The starting design is a helical minibinder of 91 residues, set against a B12-binding domain-containing protein from the Terrabacteria group.

Target sequence: MAQQRKKIKVLLAQFPLETHSRGMFTVAGQLRDAGMEVVLIGNELPERVIETAIQEDVDVIGISTYCGGELALGSDLLKAAEEKGIKDSTVFLMGGIFPPKDIPKLKEMGFSNTFLSATREEIVSCIEKAVAEKRGAS

Starting design: MTEEEIDAALDKFLATPEFREKARRAAEELGGQMSEEELVANVKNGVKMLGEYSPALLRDRLKGVEEFVKETGDEDASFNVDVIKKYLKLQ

Computed backbone of the complex, before any changes:
Amino acid sequence: MAQQRKKIKVLLAQFPLETHSRGMFTVAGQLRDAGMEVVLIGNELPERVIETAIQEDVDVIGISTYCGGELALGSDLLKAAEEKGIKDSTVFLMGGIFPPKDIPKLKEMGFSNTFLSATREEIVSCIEKAVAEKRGAS
Amino acid sequence: MTEEEIDAALDKFLATPEFREKARRAAEELGGQMSEEELVANVKNGVKMLGEYSPALLRDRLKGVEEFVKETGDEDASFNVDVIKKYLKLQ
Repeated sequence: MAQQRKKIKVLLAQFPLETHSRGMFTVAGQLRDAGMEVVLIGNELPERVIETAIQEDVDVIGISTYCGGELALGSDLLKAAEEKGIKDSTVFLMGGIFPPKDIPKLKEMGFSNTFLSATREEIVSCIEKAVAEKRGAS
Repeated sequence: MTEEEIDAALDKFLATPEFREKARRAAEELGGQMSEEELVANVKNGVKMLGEYSPALLRDRLKGVEEFVKETGDEDASFNVDVIKKYLKLQ
């Protein structure tokens, strides 16, 4: 079967109290240059992020976090995703600045990849691989 | 306090010369990405959203952000600490 590959759609968001969006806008541009669709939303609580992800039928939810709260709000995001039935079909990424000791915890809860300092190629390749795995595992 | 009284008290705090000087410096460090006025509005909205969502989460975030500021000296995170502390005192 030669299934037409659906264009990858990525939702990028920040939680409340994030004041730095430049990195997120830069990543959005990089992903668009790589042929992906990117939905940007502002500072939103986990439930609203998940509602938007469902409305837009995204493949990926990427959270840009700079000012802390990555563990607690990330956990609430994944709980909301599970409650709405999209956790297993969606790639969850977290980028920004947070303690490296939090990386194993974020991965254990369901953020498949985290980025403290990543190149365009690393981010794009990670997304393509993760989405392919999700689409193949279904 | 009522939500209206909290909002007014927060506006009063955010208008103080001491806070506005911190906000001005933070906006300069962002290189014009966000104006001082936009930064103040964003942090006010953010603390209310998160505080209404979960005061316990906001307290935990305060501890984490304070530790981050101590380690790095990040002016933007310091700005947020002041607003979080003020909001929590008003609860």

All structures and binding effects here are model predictions, so experiments might show something different.

The binder lies across the target's loop from Pro16 to His20. Binder Leu30, Gln33 and Leu39 meet target His20, Arg22 and Thr19, respectively. In helix 3, binder Met49 and Tyr53 cover target Leu45, and the tyrosine also hydrogen-bonds to target Asp76. From helix 4, binder Arg61 forms a salt bridge with target Glu18 and reaches the backbone of Pro16, Cys67 and Gly68. In helix 5, the binder's own Asp76 hydrogen-bonds to target His20. Each step mutates the running best, initially this design.

## Step 1: V65F

The V65F variant is predicted to bind more strongly than the running best. Binder Val65, in helix 4, only grazes target Cys67, whereas phenylalanine reaches target Leu17. The larger ring probably buries nonpolar surface that valine leaves uncovered. V65F is carried forward.

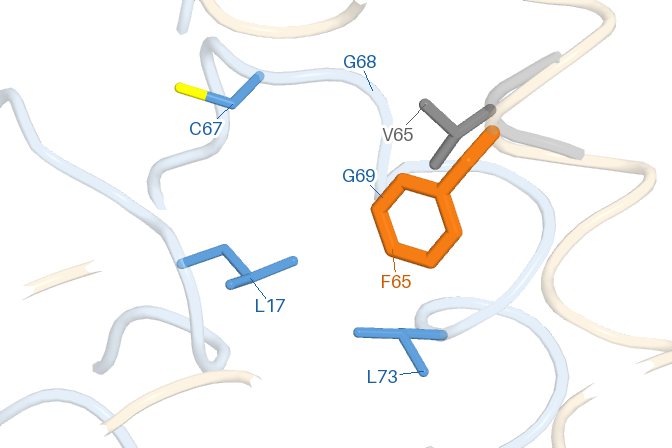
V65F near target Leu17 and Cys67, with the old binder laid onto the new pose, the old side chain gray, the new one orange and target residues blue. The close-ups each come from a single predicted structure, whose polar contacts are dashed; the text goes by what most predictions agree on, which may be fewer bonds.

## Step 2: G46L+E52S

Benchmarked against the running best, G46L+E52S ranks far lower for predicted binding. Binder Gly46, in helix 3, lightly brushes target Pro16 and Leu17, while Glu52 has no lasting contact. The variant cannot be placed reliably on the target. Leucine may not fit where glycine sits, though this pair cannot separate the two mutations. Both are dropped.

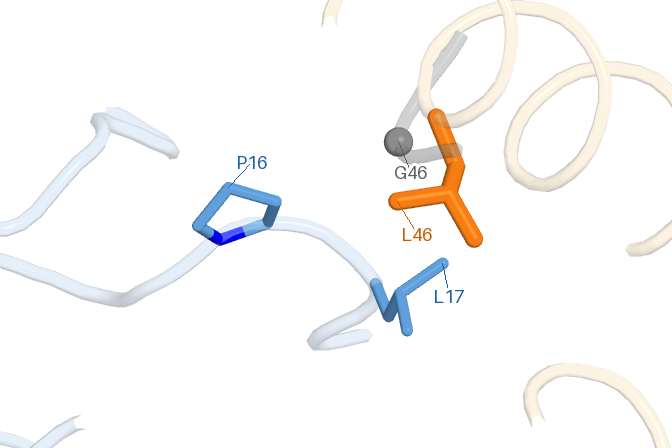
G46L beside target Pro16 and Leu17, with the variant laid onto the earlier pose.

## Step 3: A9K+Y53R+G64F

A9K+Y53R+G64F is expected to leave the binder better able to bind. Binder Arg53 still lies against target Leu45 and replaces the tyrosine's hydrogen bond with salt bridges to target Glu47 and Asp76. In helix 4, Phe64 covers target Cys67 and Gly68, where glycine offered nothing. Position 9 stays off the interface. Either charge pairing or the new ring could explain the gain, and all three mutations are kept.

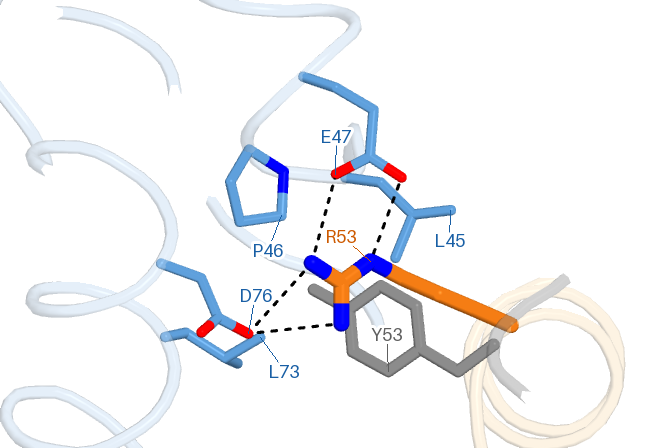
Y53R among target Leu45, Glu47 and Asp76.

## Step 4: G46R

With G46R, the predicted interaction is severely undermined. The light touch of binder Gly46 on target Pro16 and Leu17 gives way to a complex with no dependable arrangement. This time the mutation stands alone. Since leucine also accompanies a collapse, the likely cause is bulk: helix 3 seems to pass too close to the target loop for a large side chain. Glycine stays.

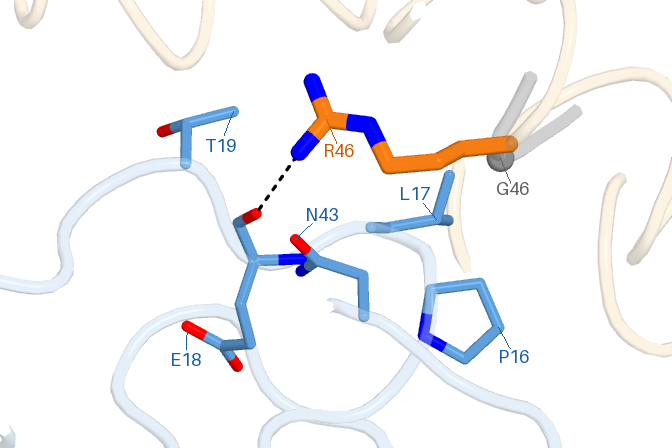
G46R near target Pro16, Leu17 and Glu18.

## Step 5: Q33E+L50A+R61N

For Q33E+L50A+R61N, computed binding is much weaker than that of the running best. Binder Glu33 keeps the hydrogen bonds to the backbone of target Ser21 and Arg22. However, Ala50 gives up the leucine's contact with target Pro16 and Leu17, and Asn61 loses the arginine's bonds to the backbone of target Cys67 and Gly68. Binder Leu30, Gly31 and Met34 also lose contacts. The shortened side chains are plausible causes, but neither is isolated, and the set is discarded.

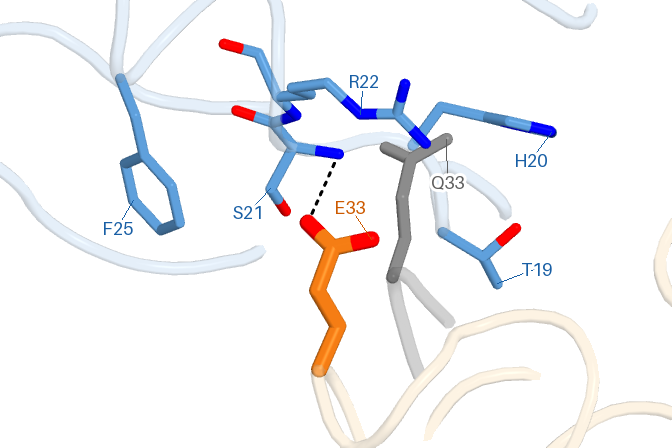
Q33E beside target Ser21 and Arg22.

## Step 6: L30K+N42Q

Set against the running best, L30K+N42Q ranks far lower for modelled binding. In helix 2, binder Lys30 trades the leucine's packing against target Thr19 and His20 for a hydrogen bond to the Thr19 backbone. Gln42, longer than asparagine, loses the bond to the backbone of target Glu18. Binder Gly31 and Gln33 lose their backbone bonds to the target too, and new contacts around target Leu17 apparently fail to compensate. Neither mutation is kept.

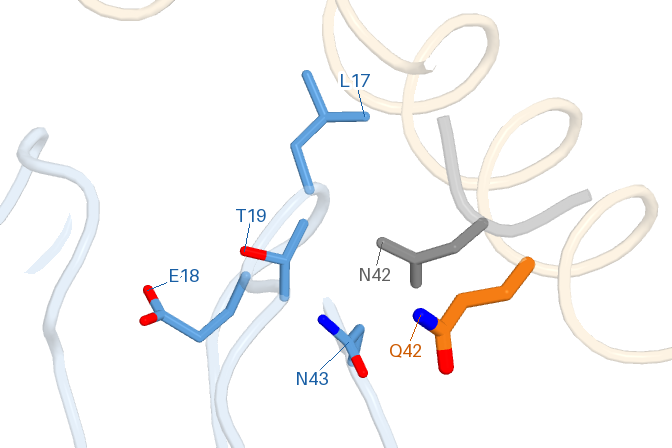
N42Q near target Glu18 and Asn43.

## Step 7: Q33K+L57E

Q33K+L57E is predicted to leave the binder less able to bind. Binder Lys33 forfeits the glutamine's bonds to the backbone of target Ser21 and Arg22 and brings a positive charge near that arginine. Glu57 replaces a leucine that skims target Ala72 and Leu73, putting a negative charge near target Asp76. Repulsion at either site could contribute, and the running best stands.

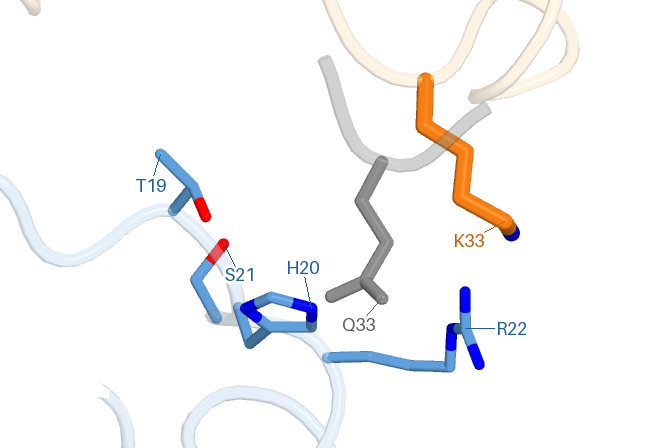
Q33K near target Ser21 and Arg22.

## Step 8: L30I+Q33K+I84V

Due to L30I+Q33K+I84V, the modelled interaction is greatly weakened. Binder Ile30 loses hold of target Thr19 and His20, and Lys33 leaves target Ser21 and Arg22 for Phe25. Position 84 only brushes target Leu17, before and after. Lysine again fails to reproduce the glutamine's hydrogen bonds, and isoleucine's branch near the backbone may fit poorly, but their shares are unknown. All three are dropped.

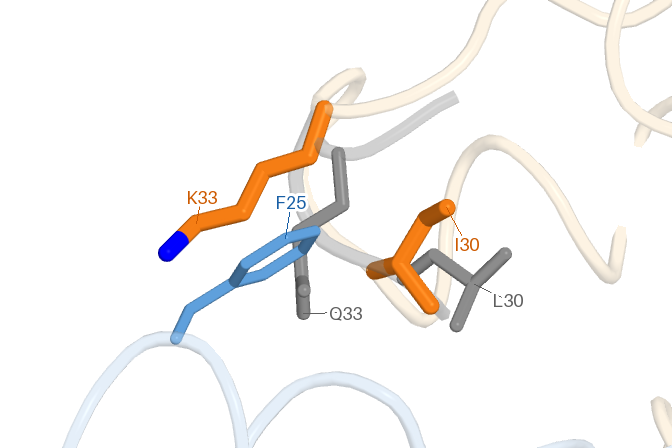
Q33K and L30I with target Phe25, the old binder laid onto the new pose.

## Step 9: G46L+L50I

The G46L+L50I variant has far weaker predicted binding than the running best. Binder Gly46 and Leu50 sit a helical turn apart, both facing target Pro16 and Leu17, and the variant finds no convincing pose. Crowding at position 46 could account for this, so little is learned about isoleucine at 50. The pair is set aside.

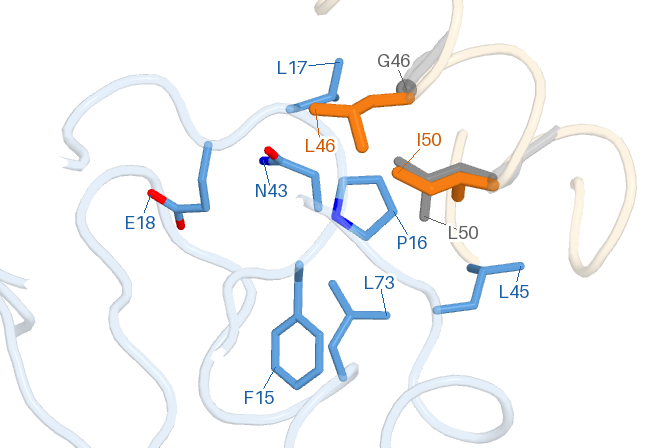
L50I and G46L near target Pro16 and Leu17, with the variant laid onto the earlier pose.

## Step 10: R53Y+R61V

Compared with the running best, R53Y+R61V ranks higher for predicted binding. The restored binder Tyr53 gives up the salt bridges, but lies against target Leu45, Leu73 and Asp76 and hydrogen-bonds to the aspartate. Val61 exchanges the arginine's backbone bonds for nonpolar contact with target Cys67. Elsewhere, binder Phe65 gains target Tyr66, and Asn42 switches from target Glu18 to Asn43. Neither arginine is essential, then, and close packing may be worth more here than charge. Both mutations are carried forward.

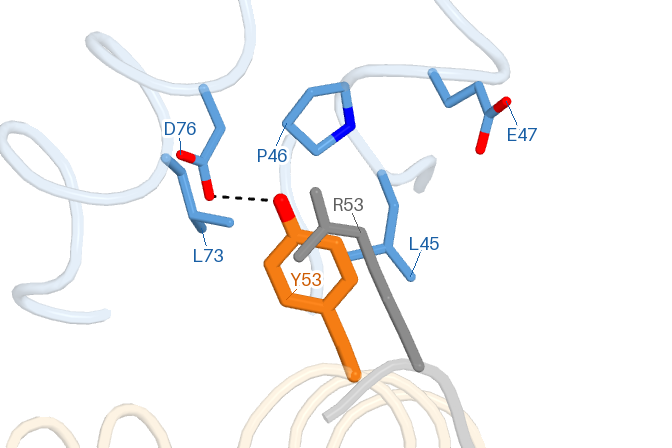
R53Y among target Leu45, Leu73 and Asp76.

## Step 11: D76E

D76E is expected to leave the binder about as able to bind as before. Binder Glu76 keeps the aspartate's hydrogen bond to target Thr19, and its longer chain adds contact with Thr19 and Tyr66. Those additions bring no evident benefit, and aspartate stays in the running best.

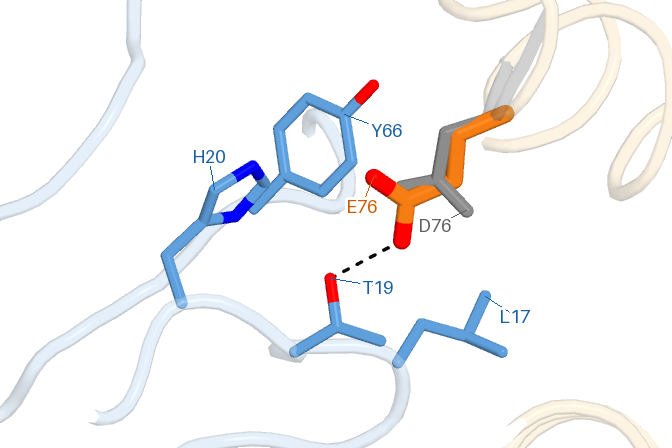
D76E near target Thr19 and Tyr66.

## Step 12: M34F+L39V+F64L

With M34F+L39V+F64L, the computed interaction is weakened. Binder Phe34 touches target Thr19 as methionine does, but Val39 loses the leucine's slight contact there. Leu64 retains target Gly68 while letting go of Cys67, which binder Val61 also leaves. Thinner coverage of Cys67 may matter, although binder Phe68 picks up that residue and no mutation is isolated. None is kept.

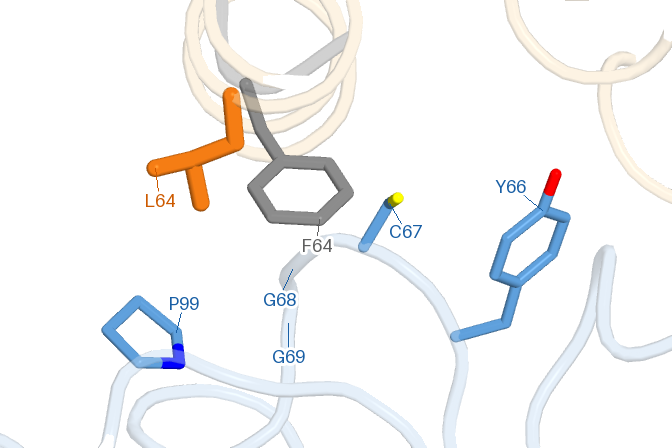
F64L near target Cys67 and Gly68.

## Step 13: L50R+F64Y+I84V

Predicted binding of L50R+F64Y+I84V falls far below that of the running best. Beforehand, binder Leu50 rests on target Pro16 and Leu17, Phe64 covers target Cys67 and Gly68, and Ile84 grazes Leu17. Afterward, no trustworthy pose emerges. Forcing arginine's charge against a nonpolar patch is a reasonable suspect, but the other mutations cannot be cleared. The set is dropped.

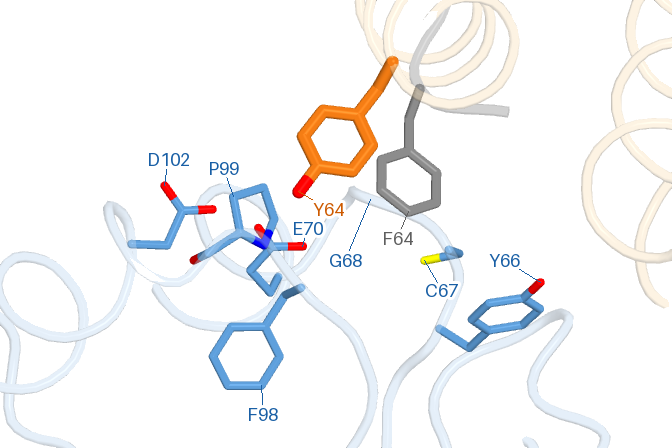
F64Y near target Tyr66, Cys67 and Gly68, with the variant laid onto the earlier pose.

## Step 14: F68V+D76E+K86A

Benchmarked against the running best, F68V+D76E+K86A ranks higher for computed binding. Binder Val68 keeps only a trace of the phenylalanine's contact with target Tyr66, Glu76 bonds to target His20 instead of Thr19, and position 86 remains off the interface. Binder Leu39 gains contact with target Thr19, while Phe65 loses target Leu17. These contacts do not clearly explain the gain. D76E alone makes little predicted difference, which points to the other mutations or the combination. All three are carried forward.

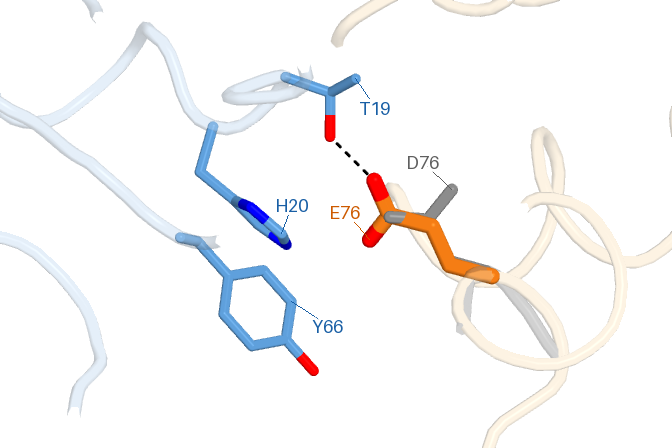
D76E near target Thr19 and His20.

## Step 15: L30V+L39Q+V68E

L30V+L39Q+V68E is predicted to make the binder less able to bind. Binder Val30 only skims target His20, where leucine covers both Thr19 and His20, and Gln39 loosens the contact with target Thr19. Position 68 stays marginal against target Tyr66. Reduced nonpolar cover of the loop probably outweighs a new hydrogen bond from binder Asp74 to target Tyr66. The running best stands.

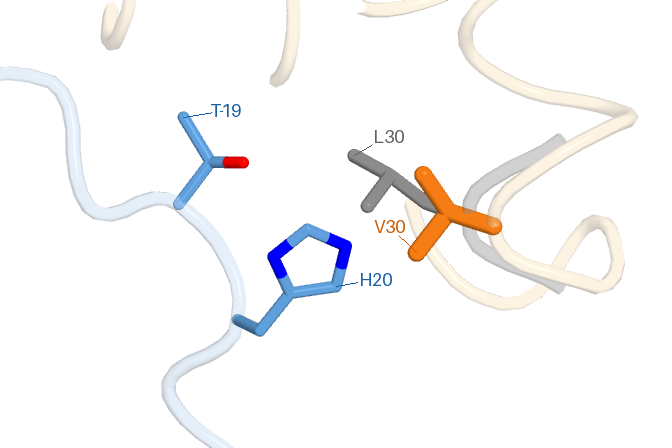
L30V beside target Thr19 and His20.

## Step 16: V40A+K48R+K63E

With V40A+K48R+K63E, the predicted interaction is essentially undisturbed. None of these binder positions, in helices 3 and 4, makes lasting contact with the target before or after. That presumably explains why even a charge reversal is tolerated. The mutations are not adopted.

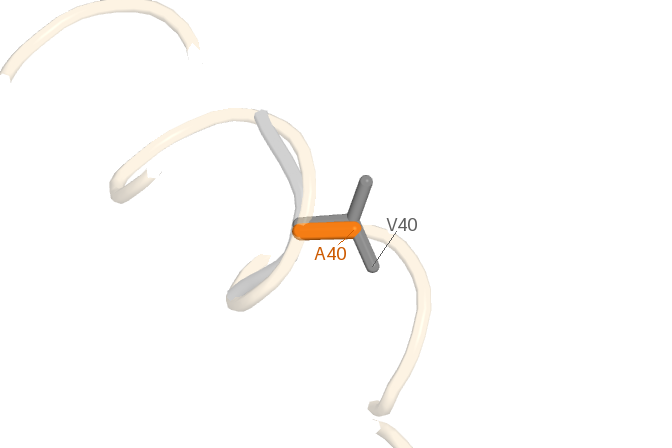
V40A, with no target residue close enough to be drawn.

## Step 17: L30V+M34Q+M49F

For L30V+M34Q+M49F, modelled binding is much weaker than that of the running best. Binder Val30 again makes only slight contact with the target loop, and Gln34 swaps the methionine's packing against target Thr19 for a backbone hydrogen bond. Phe49 keeps target Leu45 but loses Pro16 and Glu44, perhaps because a rigid ring cannot follow the surface as methionine does. The loss may be shared, and all three are discarded.

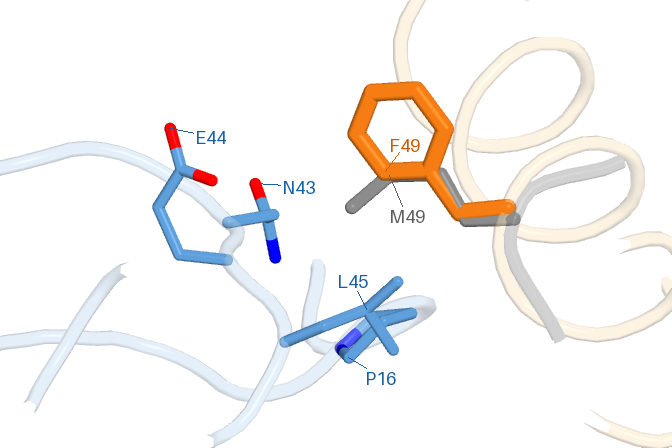
M49F near target Pro16, Glu44 and Leu45.

## Step 18: Y53Q

Against the running best, Y53Q ranks far lower for predicted binding. Binder Gln53 only grazes target Leu45 and Asp76, losing the tyrosine's contact with target Leu73 and its hydrogen bond. Binder Gln33, Asn42 and Val61 lose contacts too. Tyrosine and arginine both cover Leu45 while reaching Asp76, and glutamine seems too short to do so. Tyrosine stays.

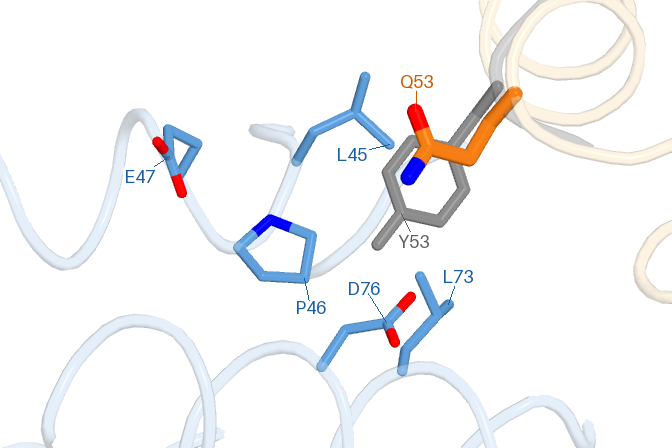
Y53Q among target Leu45, Leu73 and Asp76.

## The final design

The overall best comes from step 14 and carries A9K+R61V+G64F+V65F+F68V+D76E+K86A, with Tyr53 restored. Its predicted binding is far better than that of the start, and its interface is modelled with confidence.

Final design: MTEEEIDAKLDKFLATPEFREKARRAAEELGGQMSEEELVANVKNGVKMLGEYSPALLRDVLKFFEEVVKETGDEEASFNVDVIKAYLKLQ

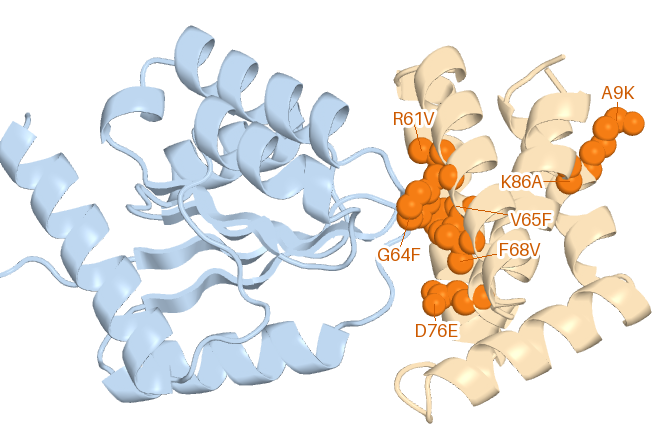
The whole final complex, with the target pale blue, the binder pale orange and side chains that differ from the start as orange spheres.

## What this target wants

The predictions favor a close, mostly nonpolar fit around target Pro16 and Leu17, provided by binder Val43, Val47, Met49 and Leu50, with glycine at 46 leaving room. At binder position 53 they favor a long side chain that covers target Leu45 and bonds to target Asp76, as tyrosine does. In helix 4, they favor nonpolar Val61, Phe64 and Phe65 over the target's Tyr66 to Gly68 stretch.

Around target Thr19 and His20, the favored binder residues are Leu30, Met34 and Leu39. Binder Gln33 bonds to the backbone of target Ser21 and Arg22, and Asn42 to target Asn43, while either acidic residue serves at binder position 76.

The clearest things to avoid are bulk at binder position 46 and a shorter polar residue such as glutamine at 53. Evidence from combined mutations also argues, less firmly, against replacing Leu30 or Leu50, and against placing like charges beside target Arg22 or Asp76.